User: The target is the Gnk2-homologous domain of Arabidopsis thaliana cysteine-rich repeat secretory protein 43.

Target sequence: YLHHKCSNTQGKYKQGSAFEKNLNLVLSTITSIGNFRDGFRYTEEGEDPNNVFVMFQCRGDSYWSKCPPCISTAVSGLRRRCPRNKGAIIWYDQCLLKISSVAS

Starting nanobody, numbered sequentially along the chain: DVQLVESGGGLVQPGGSLRLSCAASGFTSSNYAMSWFRQAPGKEREFIGAISGRRGITYYAVSEKGRFTISRDNSKNTLYLQMNSLRPEDTAVYYCAAGRILSRYMTEEDFDYWGQGTLVTVSS

Reply: The structures and binding outcomes here are all computer predictions, not measurements.

User: Tell me whether p.Arg55Gly affects how the nanobody binds the target.

Reply: It doesn't appear to: predicted binding is about the same, so the starting design remains the current lead. Arg55, in the binder's CDR2 loop, rests against target Tyr42 and Ala103, whereas glycine makes no lasting contact. Neighboring binder Arg54 gains a salt bridge to target Glu44, which may offset the loss.

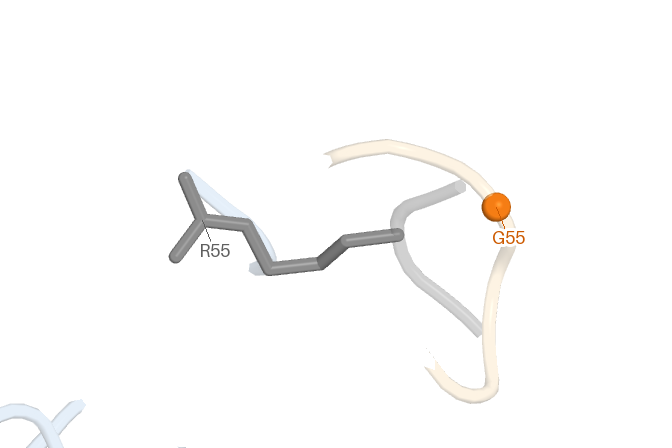
The p.Arg55Gly site, with the old binder overlaid on the new pose, the old residue gray and the new orange; target residues, blue in close-ups, are too distant to appear. Each close-up shows one of several predicted models, with close polar atoms joined by dashes; only those that persist from model to model count as bonds in the text.

User: Briefly: p.Tyr105Lys with p.Thr107Asp, and binding?

Reply: No clear predicted effect, and neither is kept. In CDR3, Tyr105 lies against target Asp38. Lysine contacts both target Arg37 and Asp38, and its backbone hydrogen-bonds to target Asn35 and Asp38. Binder Thr107 only grazes Arg37, while aspartate forms a salt bridge with it. The charges are complementary, but the added contacts bring no net gain.

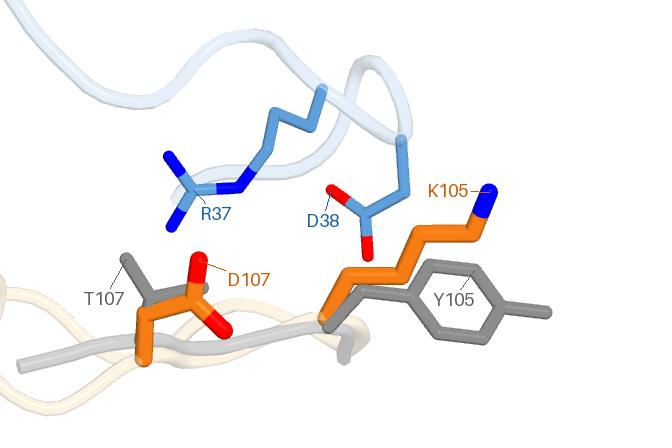
The p.Tyr105Lys and p.Thr107Asp mutations beside target Arg37 and Asp38.

User: Suppose someone swaps in p.Arg54Tyr. Would that be an upgrade for binding?

Reply: No, a predicted downgrade, so the current lead stands. Arg54 in CDR2 lies along target Glu44 and hydrogen-bonds to it through its own backbone. Tyrosine keeps that bond but leans on target Asn51 and Phe53 instead. A positive side chain probably suits this acidic stretch of the target better than a neutral ring does.

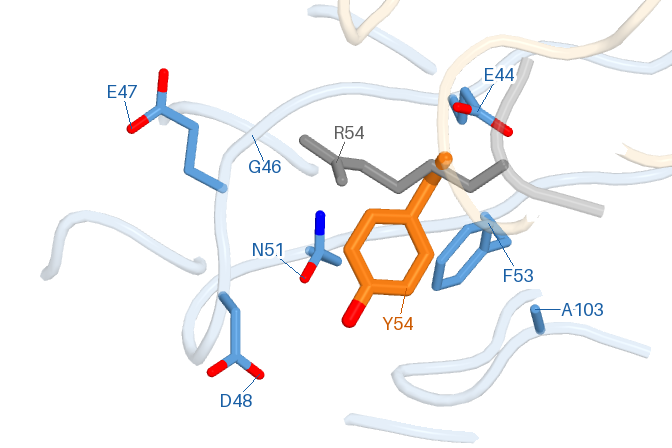
The p.Arg54Tyr mutation among target residues including Glu44, Glu47, Asn51 and Phe53.

User: Judge the variant with p.Arg55Gly, p.Ile57Leu and p.Ile101Phe: does binding drop?

Reply: Yes, predicted binding drops, and the set is not adopted. Binder position 55 again loses its contacts, while Leu57 reaches target Tyr42, which isoleucine does not. In CDR3, Ile101 sits against target Thr29 and Arg41; phenylalanine keeps Arg41 but trades Thr29 for Ile33. Since p.Arg55Gly alone is neutral, the other mutations or the combination seem responsible, but this variant cannot separate them.

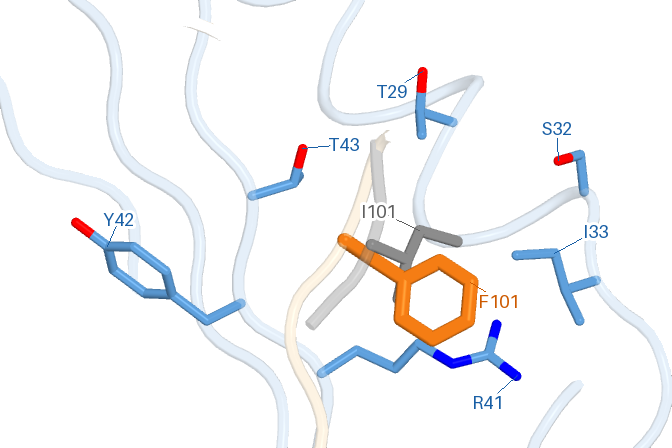
The p.Ile101Phe mutation with target residues including Thr29, Ile33 and Arg41.

User: Tell me whether p.Arg55Asn together with p.Met106Tyr affects binding.

Reply: It seems to: predicted binding weakens sharply, and both are discarded. In the current lead, Arg55 touches target Tyr42 and Ala103, while Met106 in CDR3 has no stable target contact. The variant cannot be placed reliably on the target, so there are no new contacts to explain the loss or to single out either mutation.

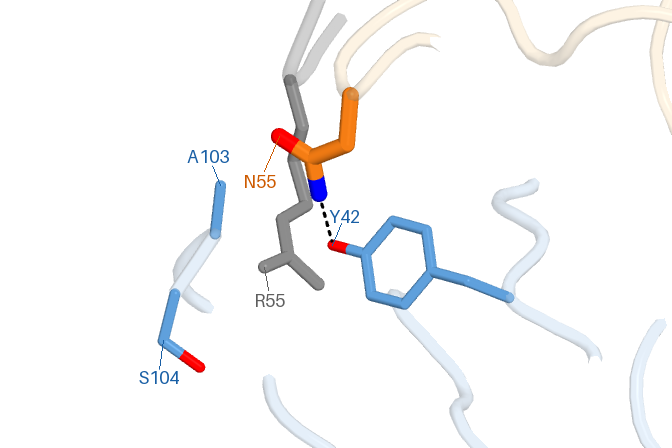
The p.Arg55Asn mutation near target Tyr42, Ala103 and Ser104.

User: Briefly: p.Glu109Trp and binding?

Reply: It is predicted to impair it severely, so the current lead keeps Glu109. This CDR3 residue only brushes target Arg37, yet with tryptophan no dependable binding arrangement emerges. Losing a negative charge near the arginine could matter, or the bulky ring could disturb the loop, but so faint a contact does not explain the size of the effect.

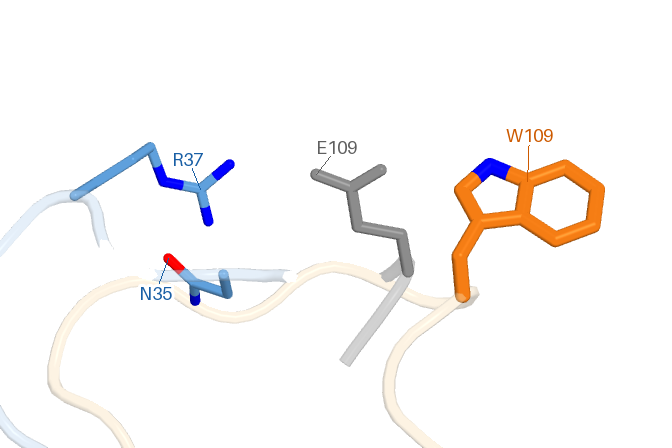
The p.Glu109Trp mutation near target Asn35 and Arg37.

User: Suppose p.Ile57Leu goes in by itself. Would that be an upgrade?

Reply: Yes, a slight predicted upgrade, and this variant becomes the current lead. Ile57 in CDR2 makes no persistent contact, whereas leucine settles against target Tyr42. The two side chains are the same size, but leucine branches farther from the backbone, which may help it reach the ring. That also makes it an unlikely cause of the earlier triple variant's decline.

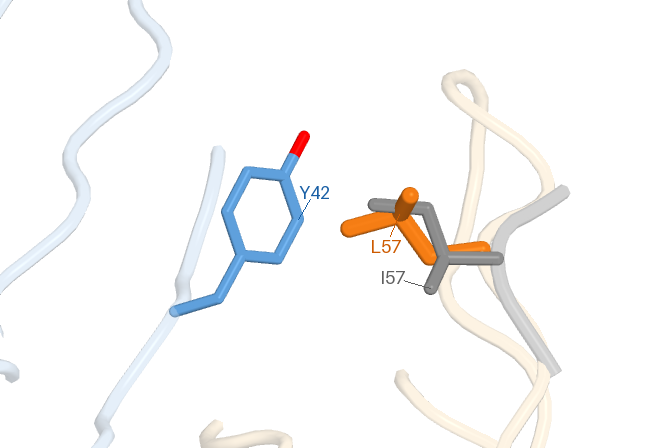
The p.Ile57Leu mutation beside target Tyr42.

User: Judge p.Arg54Tyr now that Leu57 is in place: does binding drop?

Reply: Yes, it is predicted to drop again, and Arg54 stays. Tyrosine keeps the backbone bond to target Glu44, but exchanges arginine's packing there and its hydrogen bond to the target Gly46 backbone for contact with target Asn51 and Phe53. Binder Tyr59 and Ser103 also lose their hold on target Phe40. The same result on both backgrounds supports a preference for arginine over tyrosine.

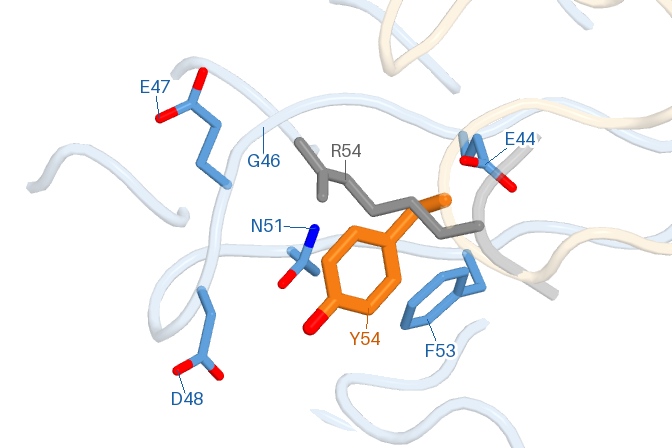
The p.Arg54Tyr mutation with target residues including Glu44, Gly46, Asn51 and Phe53.

User: Tell me whether combining p.Arg54Tyr, p.Arg55Gly and p.Ile101Phe affects binding.

Reply: It seems to: modelled binding weakens, leaving the current lead unchanged. Here binder Tyr54 retains the contacts with target Glu44 and Gly46 and adds Asn51 and Phe53. However, binder Gly55 gives up target Tyr42, Ala103 and Ser104, and binder Phe101 loses target Thr29. Both Phe101 variants lose that contact and fare worse, which hints that the ring fits poorly, though neither isolates it.

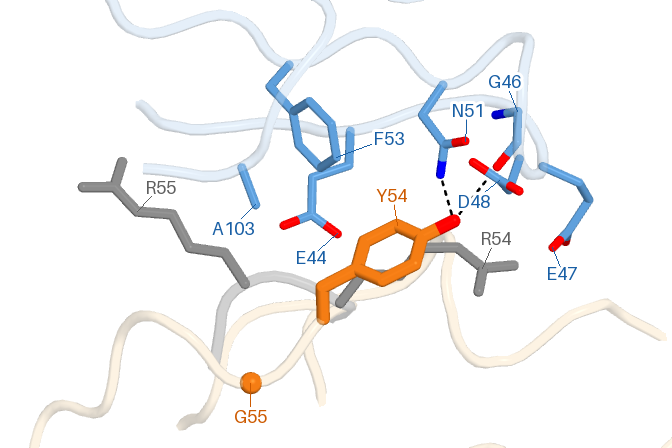
The p.Arg54Tyr and p.Arg55Gly mutations with target residues including Glu44, Asn51, Phe53 and Ala103.

User: Briefly: p.Asn31Arg and binding?

Reply: It greatly impairs predicted binding and is not kept. Asn31 in CDR1 nestles against target Glu44 and Glu45 and hydrogen-bonds to the backbone of target Gly46. With arginine, no trustworthy complex is modelled. A positive charge looks attractive beside glutamates, but this spot probably depends on the close fit of a short polar side chain.

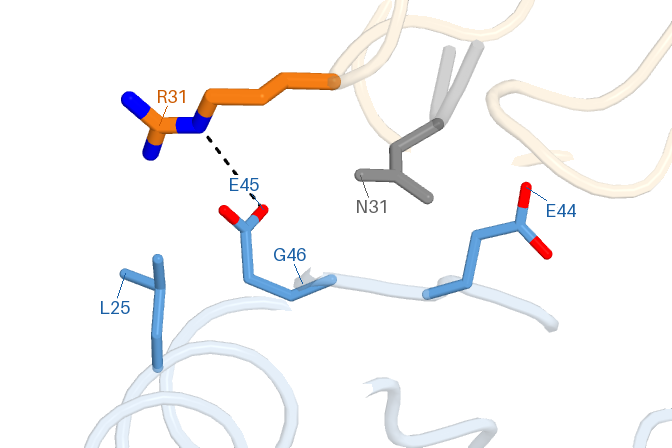
The p.Asn31Arg mutation with target Leu25, Glu44, Glu45 and Gly46.

User: Suppose someone swaps in p.Gly53Trp, p.Arg55Trp and p.Tyr105Arg. An upgrade?

Reply: No, a large predicted downgrade, and none carries forward. In the current lead, Gly53 skims target Glu44, Arg55 contacts target Tyr42, Ala103 and Ser104, and Tyr105 rests on target Arg37. The variant's placement is too uncertain to read contacts from. The tryptophans might crowd CDR2, or the new arginine might repel Arg37, but the cause is unresolved.

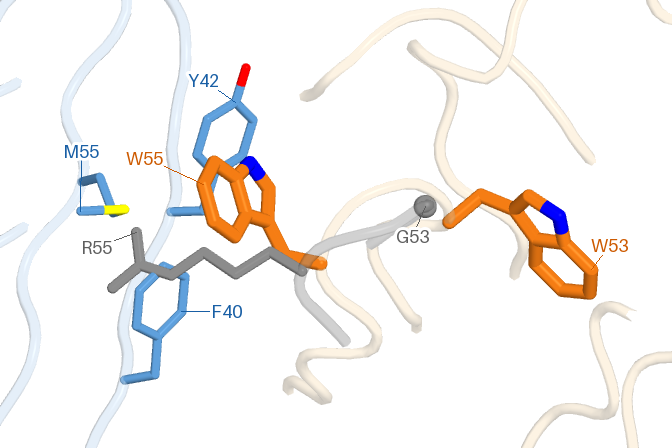
The p.Arg55Trp and p.Gly53Trp mutations near target Phe40, Tyr42 and Met55, with the old binder overlaid on the new pose.

User: Judge the variant with p.Gly53Asn, p.Ile101His and p.Ser103Arg: does binding drop?

Reply: Yes, predicted binding drops steeply, so the current lead holds. Binder Ile101 ordinarily sits against target Thr29 and Arg41, and binder Ser103 hydrogen-bonds to the target Phe40 backbone. The variant finds no convincing position on the target. Larger, polar replacements may disrupt this part of CDR3, or CDR2 may need glycine's flexibility at 53, but no single mutation can be blamed.

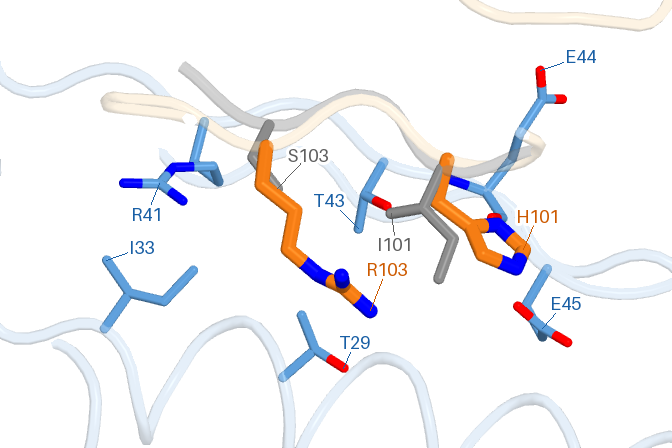
The p.Ile101His and p.Ser103Arg mutations near target residues including Thr29, Arg41 and Thr43, with the old binder overlaid on the new pose.

User: Tell me whether p.Tyr105Asp affects binding.

Reply: It doesn't appear to: computed binding is about level, and the mutation is not adopted. Like tyrosine, aspartate touches target Arg37 and bonds through its backbone to target Asp38, which it now also lies against. A backbone bond needs no particular side chain, which may explain why this position accepts such different chemistry.

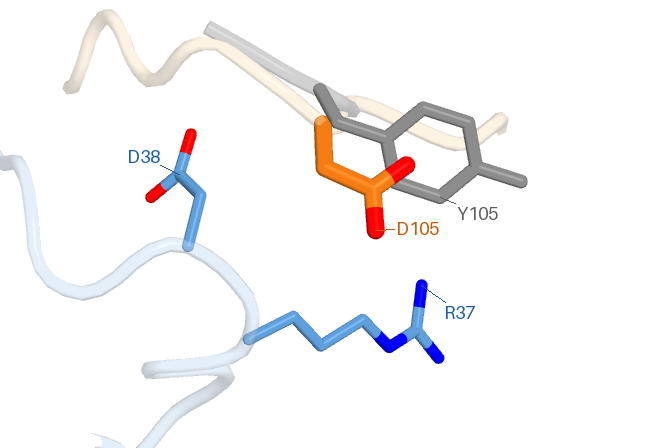
The p.Tyr105Asp mutation beside target Arg37 and Asp38.

User: Briefly: p.Ser30Arg with p.Tyr105Glu, and binding?

Reply: The pair improves predicted binding, and both join Leu57 in the current lead. Position 30 in CDR1 only grazes target Glu44, as either serine or arginine. Binder Glu105 keeps the backbone bond to target Asp38 but loses tyrosine's packing against target Arg37. Each new charge lies near an opposite one on the target, so longer-range attraction is plausible, but the direct contacts don't explain the gain, and neither mutation is tested alone.

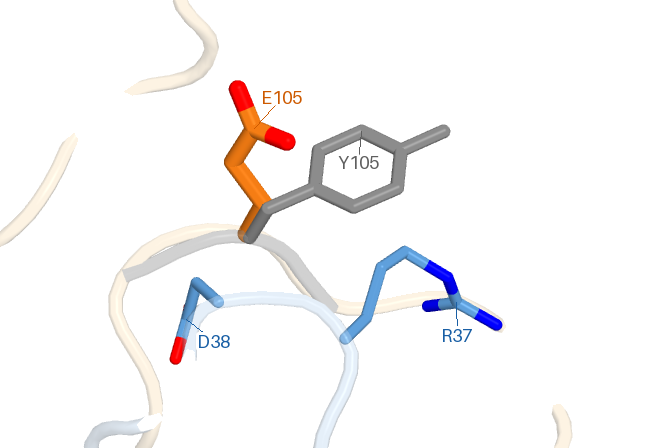
The p.Tyr105Glu mutation beside target Arg37 and Asp38.

User: Suppose p.Thr28Leu, p.Gly56Lys and p.Phe111Ala go in together. Would that be an upgrade?

Reply: Yes, a predicted upgrade, and all three enter the current lead. These positions, in CDR1, CDR2 and CDR3 respectively, have no sustained target contact before or after. Elsewhere, binder Ser103 moves its hydrogen bond from the target Phe40 backbone to target Asn35. An indirect effect on loop shape is possible, but the contacts reveal neither the reason nor which mutation matters.

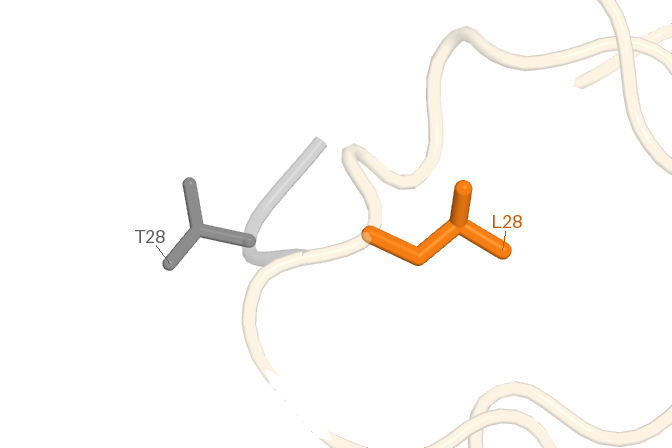
The p.Thr28Leu site, with the old binder overlaid on the new pose and no target residue near enough to draw.

User: Which design is best overall?

Reply: The current lead, carrying p.Thr28Leu, p.Ser30Arg, p.Gly56Lys, p.Ile57Leu, p.Tyr105Glu and p.Phe111Ala. It is predicted to bind far better than the starting nanobody, with a confidently modelled interface.

Its sequence: DVQLVESGGGLVQPGGSLRLSCAASGFLSRNYAMSWFRQAPGKEREFIGAISGRRKLTYYAVSEKGRFTISRDNSKNTLYLQMNSLRPEDTAVYYCAAGRILSREMTEEDADYWGQGTLVTVSS

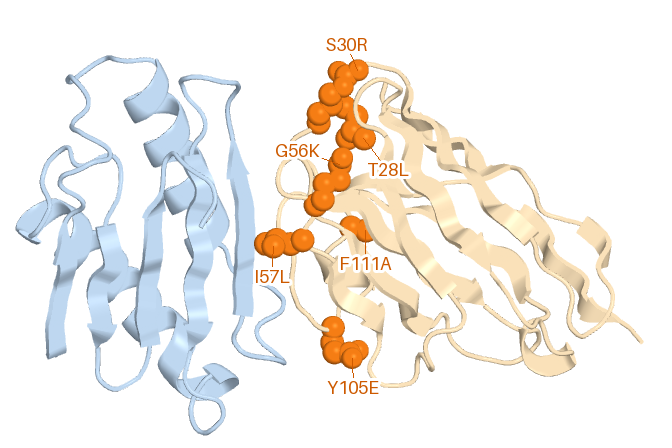
The whole final complex, with the target pale blue, the binder pale orange and side chains that differ from the start as orange spheres.

User: What does this target want from a binder?

Reply: The predictions favor a CDR3 that runs along the target strand around Tyr42. Binder Arg100 and Leu102 bond through their backbones to target Thr43 and Tyr42, aliphatic Ile101 meets target Thr29 and Arg41, and the long Arg104 engages target Asp38, Phe40 and Gln57. Binder Ser103, Glu105 and Asp110 hydrogen-bond to target Asn35, with position 105 using its backbone and tolerating varied side chains.

They also favor covering the target's aromatic residues: Tyr42 with binder Ser52, Leu57, Leu102 and the more dispensable Arg55, and Phe40 with binder Tyr59. The acidic target stretch from Glu44 to Glu47 is best served by a short polar Asn31 and a positive Arg54, which forms a salt bridge to Glu47 in the final design.

They disfavor arginine at binder position 31, tyrosine at 54 and tryptophan at 109. Enlarging Gly53 or putting a ring at 101 also looks unpromising, though that evidence comes only from combined mutations. Extra contacts alone do not ensure better predicted binding, and loop residues that hardly touch the target can shift it in either direction.